# Mutations in a minibinder against an FMN-binding protein

The target was an FMN-binding protein from Traorella.

Target sequence: MKKLSALLLALALVGCSSNTAETKSASIEYPLESGEKILVDVELDGEGLISKISIDETYKDKDGNETTKKEMKEDYGMSAIGKVEWYKQIESLEQNLVGTDGSFEVDDEGHATDEDILAGCTISLTDIEKAVEEAVAEAK

Starting binder sequence: QNLSPLEELKKELIILRDRLIEIDERGSDEDLIRNLLYNFRDLYKEYYSQMSEEEKEEFKNFFDEVAKEFPKEALELFKEIFKKQ

Predicted complex (target, then binder):
Amino acid sequence: MKKLSALLLALALVGCSSNTAETKSASIEYPLESGEKILVDVELDGEGLISKISIDETYKDKDGNETTKKEMKEDYGMSAIGKVEWYKQIESLEQNLVGTDGSFEVDDEGHATDEDILAGCTISLTDIEKAVEEAVAEAK
Amino acid sequence: QNLSPLEELKKELIILRDRLIEIDERGSDEDLIRNLLYNFRDLYKEYYSQMSEEEKEEFKNFFDEVAKEFPKEALELFKEIFKKQ
Repeated sequence: MKKLSALLLALALVGCSSNTAETKSASIEYPLESGEKILVDVELDGEGLISKISIDETYKDKDGNETTKKEMKEDYGMSAIGKVEWYKQIESLEQNLVGTDGSFEVDDEGHATDEDILAGCTISLTDIEKAVEEAVAEAK
Repeated sequence: QNLSPLEELKKELIILRDRLIEIDERGSDEDLIRNLLYNFRDLYKEYYSQMSEEEKEEFKNFFDEVAKEFPKEALELFKEIFKKQ
């Protein structure tokens, strides 16, 4: 029986303590002029890069019920024209933002200029870009 | 299943009109209107380039008839988004 087990136990305790102290996160509501809100939940790693992000937007369905664009799925109705619904495009954007600082450029119509983002998300992102920037700043 | 580019654009324009009317009736959603129009612009660019001059003229006439039914807000946004055409 080797006594290196006590040293390994001490290292394990240090590792556990470090992990719990370094997660940074925020949940924000970014108001829109329509009266709806962009909802951003973000977690940053120890280097300030996005480890998780969720982006949604509040919405009222045709009956006036409170919901979100992600909950609407195909019922939001963007996929009626073109083939990719809002929630799928936002999921693509979320995946592209993981591992970044959340910054990305948009043009004067709000379309991303980054080709990796554009490959899966072609909607106007002007307000979403601002909401993500605010969420990341809050999480720091 | 294999619609021509002209038939695809006509079909998508009808779908666009019907969605724009629905959005207008439930109190407008400018963000949805803009993104539907951007989506249609992308399809238009793809399919229009594949059409003959006769098909382009047919589409223009069809568009003129369908656009009479566009809600006013949607028509103004359409003009804004397509003005570079």

All structures, and all gains and losses in binding, were computational estimates rather than measurements.

1. After R19E and D31S, predicted binding was far better than that of the starting design. In the binder's second helix, Asp31 had formed a salt bridge with target Lys69 but lay near target Glu57, so neutral serine probably relieved a repulsion. In the first helix, Glu19 rested against target Ala80, which arginine had only grazed. This candidate became the working design.

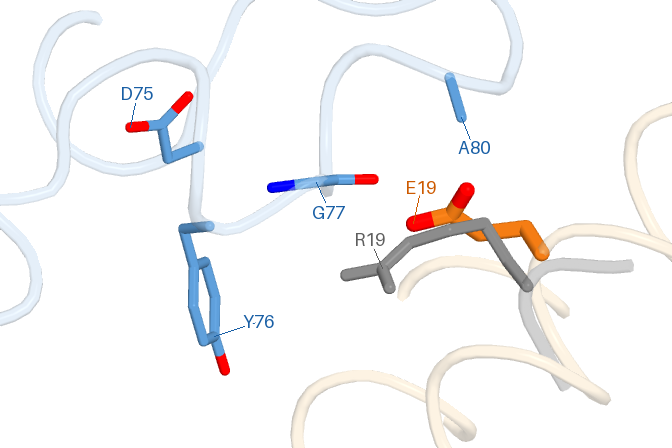
R19E beside target Tyr76, Gly77 and Ala80, with the old side chain gray, the new one orange and target residues blue. Each close-up shows one of several predicted models, with close polar atoms joined by dashes; the text counts only contacts that most of the models share.

2. In silico, S28K and D29S lowered affinity sharply. In the binder's loop, Ser28 had made no lasting contact, whereas Asp29 had touched and hydrogen-bonded to target Tyr76. No reliable binding mode emerged, perhaps because the shorter serine could not keep that link.

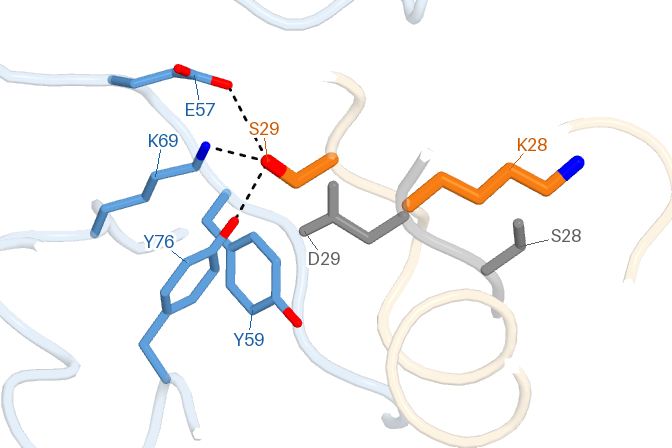
S28K and D29S with target Glu57, Tyr59, Lys69 and Tyr76.

3. L32V, L36I and F40L were predicted to be highly unfavorable for binding. Binder Leu32 and Leu36 had covered target Tyr76, Met78 and Ile81, while Phe40 only brushed Ile81. The candidate could not be placed with confidence. All three positions stayed hydrophobic, suggesting that shape mattered, or that β-branched residues weakened the helix.

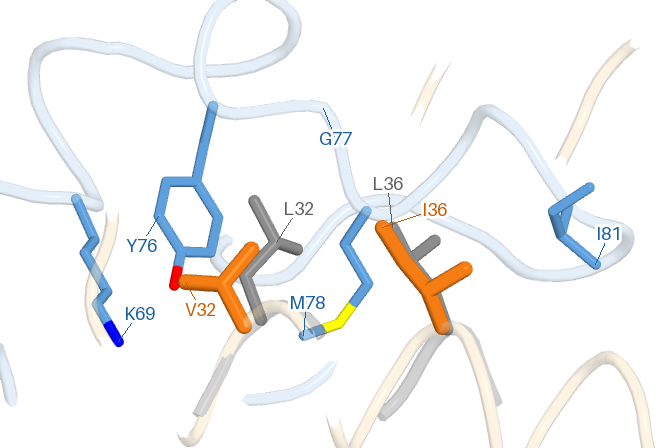
L32V and L36I, overlaid on the earlier pose, with target Tyr76, Met78 and Ile81.

4. With E30D, N35D and N39T, computed affinity improved. Binder Asp35 gave up asparagine's contacts with target Ile123 and Ser124 for a salt bridge to Lys69 and a hydrogen bond to Tyr76, a plausible source of the gain. Thr39 still touched target Ile81 but lost the hydrogen bond to its backbone, and position 30 remained unengaged. The binder shifted, its Asp29 replacing its Arg26 against target Tyr59. All three mutations were carried forward.

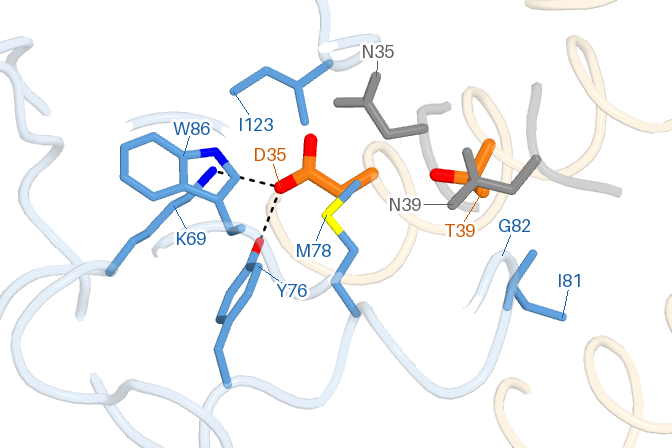
N35D and N39T with target Lys69, Tyr76, Met78 and Ile81.

5. In the candidate carrying E12D, I15L, D35S and R41L, modelled binding was much weaker than in the working design. No dependable complex was found. Serine removed the charge that had paired binder Asp35 with target Lys69, a likely cost, although the contacts of Ile15 with target Ala80 and Ile81, and of Arg41 with the target's Glu109 backbone, were also at stake.

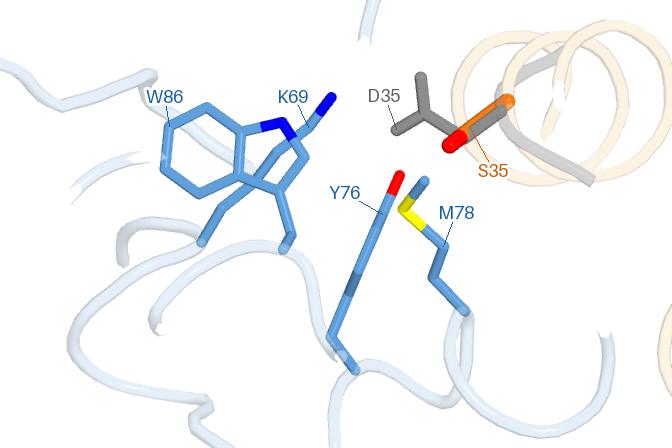
D35S, overlaid on the earlier pose, with target Lys69, Tyr76 and Met78.

6. When E19K, S31E, D35N and T39N were made, predicted affinity slipped. The binder's two asparagines recovered earlier contacts, but Asp35's bonds to target Lys69 and Tyr76 disappeared. Ser31 had also hydrogen-bonded to both. Glu31 bridged to Lys69 yet put a negative charge back beside target Glu57, which probably offset the benefit. Lys19 lay against target Gly77 and Ala80.

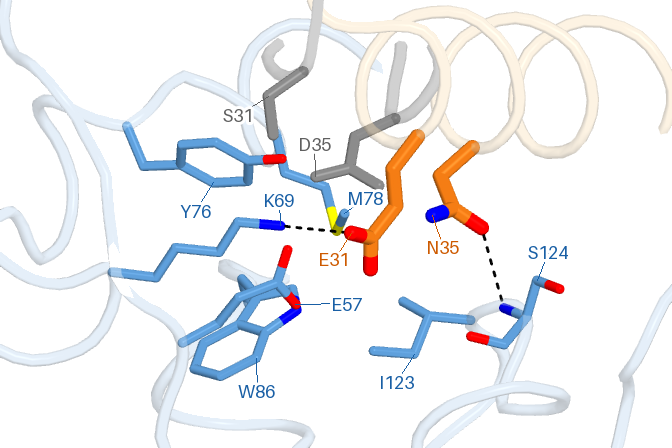
D35N and S31E with target Glu57, Lys69, Tyr76 and Ser124.

7. Computed binding after D35M and L36K was far worse than that of the working design, and the binder's placement was uncertain. Methionine could not reproduce Asp35's polar bonds to target Lys69 and Tyr76. Lysine brought a charge to where Leu36 had met target Met78 and Ile81, a nonpolar surface on which burying it would presumably be costly.

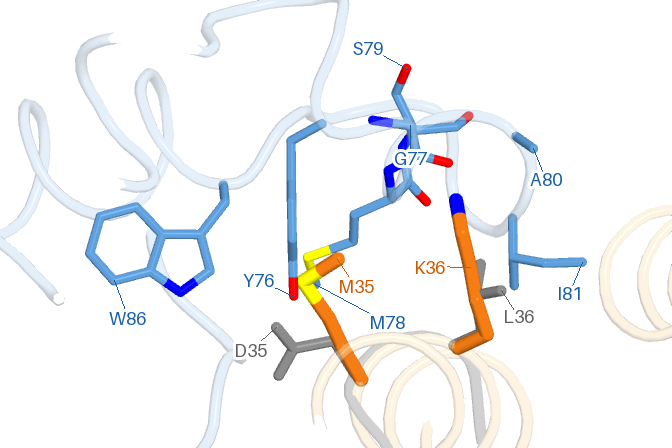
D35M and L36K, overlaid on the earlier pose, with target Tyr76, Met78 and Ile81.

8. L32P and D42S were expected to lower affinity greatly. Binder Pro32 touched target Tyr59 and Tyr76 but lost leucine's contact with Met78 and its backbone hydrogen bond to Tyr76. Proline lacks an amide hydrogen and may have disturbed this end of the helix, since neighboring Ser31 also lost hydrogen bonds. Ser42 exchanged a hydrogen bond to target His111 for contact with Thr122.

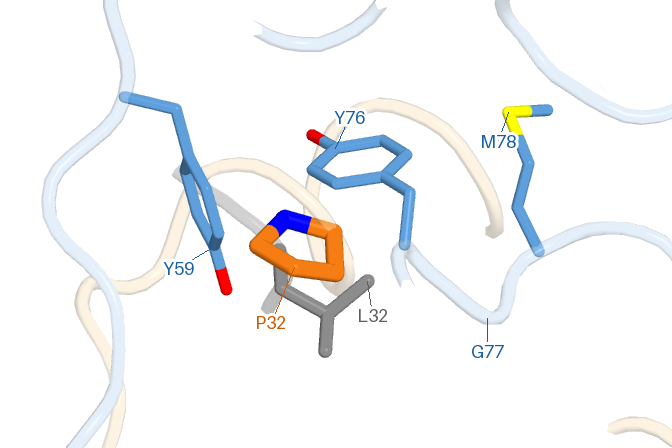
L32P with target Tyr59, Tyr76 and Met78.

9. E12Y, D29Y and L32W were unfavorable for modelled binding. Binder Trp32 spread across target Tyr59, Tyr76, Gly77 and Met78, and Tyr12 reached target Ile81. However, position 32 lost its backbone hydrogen bond to Tyr76, and position 29 its hydrogen bond to Tyr59. The added aromatic surface apparently did not repay those losses.

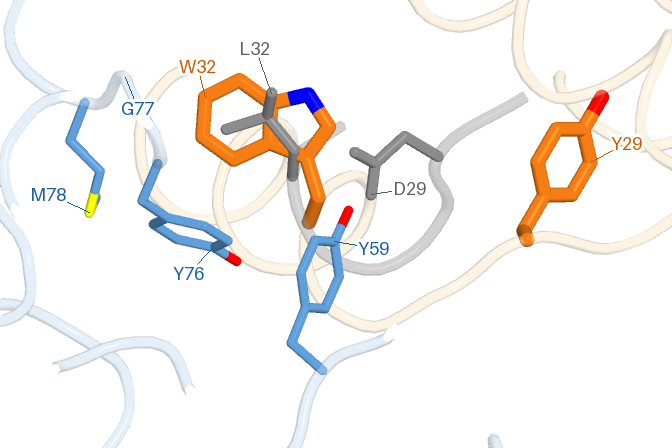
L32W and D29Y with target Tyr59, Tyr76, Gly77 and Met78.

10. With I15F and T39K, predicted affinity worsened markedly. Binder Ile15 and Thr39 had both touched target Ile81, one from each helix. A bulky ring and a long charged chain may have crowded that site, but there was no trustworthy structure to confirm it.

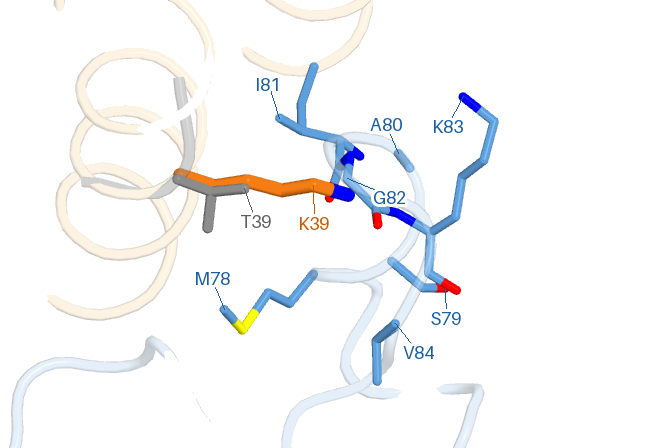
T39K, overlaid on the earlier pose, with target Met78, Ile81 and Lys83.

11. In the candidate with L16D, E19R, D29L and L36T, the computed association was far weaker than in the working design, with no well-defined complex. Binder Leu16 and Leu36 had both lain against target Ile81, where polar replacements were probably ill suited. Leu29 could not supply aspartate's hydrogen bond to target Tyr59, and Arg19 reversed the charge beside target Ala80.

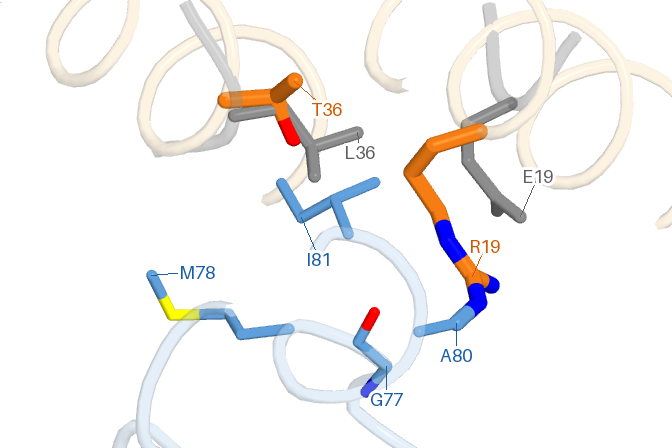
E19R and L36T with target Met78, Ala80 and Ile81.

12. When S31G and D42N were made, modelled affinity fell. Binder Gly31 kept the backbone hydrogen bond to target Tyr76 but lost serine's side-chain bonds to Lys69 and Tyr76 and its contact with Tyr59. Asn42 retained a hydrogen bond to target His111 and added one to the Thr122 backbone, so the missing serine seemed the likelier cause.

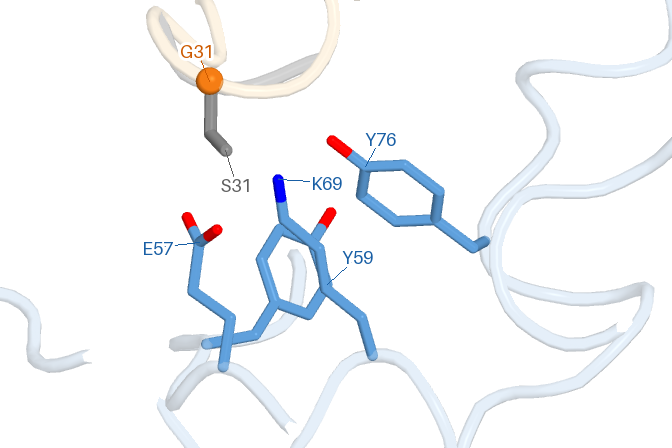
S31G with target Tyr59, Lys69 and Tyr76.

13. After L32Y, D35Y and L43V, predicted binding was much poorer than that of the working design. No convincing arrangement emerged. Binder Leu32 and Asp35 had shared target Tyr76 and Met78, where two tyrosines may have been too large, and neither could restore the salt bridge to Lys69. Binder Leu43 had made only glancing contact.

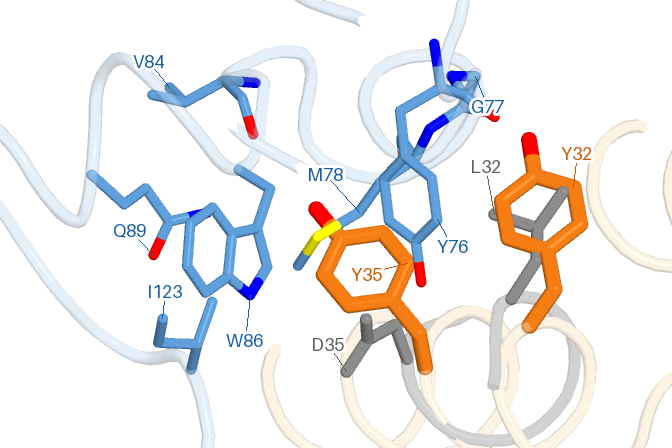
D35Y and L32Y, overlaid on the earlier pose, with target Tyr76, Met78 and Trp86.

14. In silico, E12F, L32I and Q85N reduced affinity steeply. Binder Ile32 kept leucine's contacts and added target Tyr59, Phe12 reached target Ile81, and terminal Asn85 stayed peripheral. Hydrogen bonds from binder Asp29 to target Tyr59 and from binder Ser31 to target Lys69 were lost. Isoleucine's branching may have displaced these neighbors, though the contacts did not fully explain so large a drop.

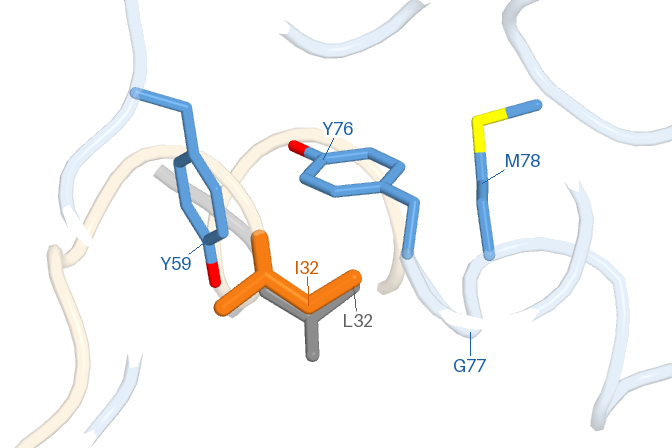
L32I with target Tyr59, Tyr76 and Met78.

15. T39S, R41L, D42A and K84N were predicted to be favorable for binding. The binder shifted, and Ser39 left target Ile81 to hydrogen-bond with Thr122 through both backbone and side chain. Leu41 traded arginine's hydrogen bond for packing against target Glu109 and His111, and Ala42 traded aspartate's for packing against His111 and Thr122. Asn84 only skimmed Glu109. Smaller side chains may have let the helix settle against these target loops. This candidate became the working design.

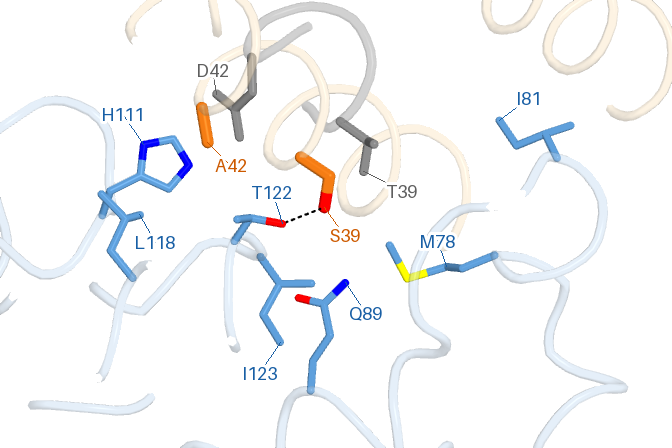
T39S and D42A with target Ile81, His111 and Thr122.

16. With E12Y, S31Y, D35W and A42Q, computed affinity worsened severely, and no reliable placement was found. The mutations removed the charges pairing binder Glu12 and Asp35 with target Lys83 and Lys69, respectively, along with the small hydrogen-bonding Ser31. Every replacement was larger, including Gln42 at the site facing target His111 and Thr122, so crowding may have contributed.

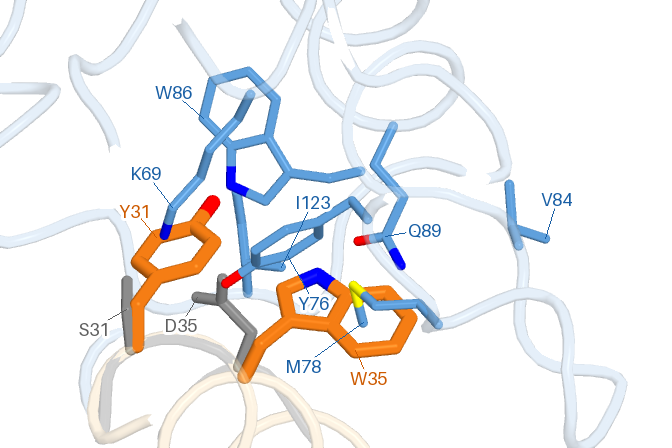
D35W and S31Y, overlaid on the earlier pose, with target Lys69, Tyr76 and Met78.

17. In the D35N and S39H candidate, predicted binding was far weaker than in the working design, and the complex remained undefined. Binder Asn35 lacked the charge for a salt bridge to target Lys69, and histidine was probably too large for serine's place beside target Thr122. Earlier designs had docked with Asn35, which pointed to His39 or the combination as the cause.

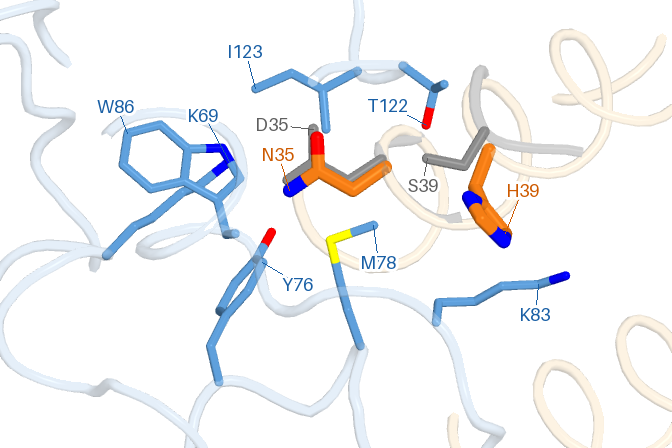
D35N and S39H, overlaid on the earlier pose, with target Lys69, Tyr76 and Thr122.

Candidate 15 was the best overall, with a confidently modelled interface and far better predicted binding than the starting design. It carried R19E, E30D, D31S, N35D, N39S, R41L, D42A and K84N.

Final binder sequence: QNLSPLEELKKELIILRDELIEIDERGSDDSLIRDLLYSFLALYKEYYSQMSEEEKEEFKNFFDEVAKEFPKEALELFKEIFKNQ

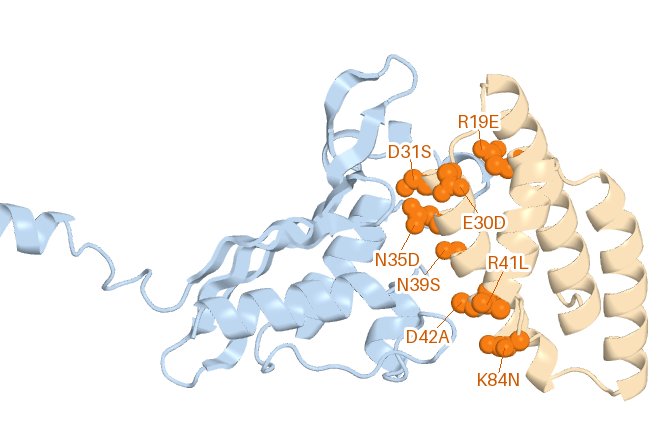
The final complex, with the target pale blue, the binder pale orange and side chains that differ from the start as orange spheres.

Because mutations always came in groups, the preferences at single positions remained inferences. The predictions favored a compact polar cluster around the start of the binder's second helix: Asp29 facing target Tyr59, and neutral Ser31 and acidic Asp35 facing target Lys69 and Tyr76. Beside it, they favored binder Leu32, Leu36 and Ile15 over target Tyr76, Met78 and Ile81, with glutamate at binder position 19. Farther along, they favored small residues at binder positions 39 and 42 and leucine at 41, against target Thr122, His111 and Glu109. Binder Tyr38 supported this region by packing against target Ile123 and Ser124, as did binder Lys45 by pairing with target Asp107 and Glu109.

The predictions disfavored candidates with an acid or glycine at binder position 31, bulky residues at 31, 35 or 39, or no carboxylate at 29 or 35. Every candidate that replaced binder Ile15, Leu32 or Leu36, even with an isomer, lost predicted affinity.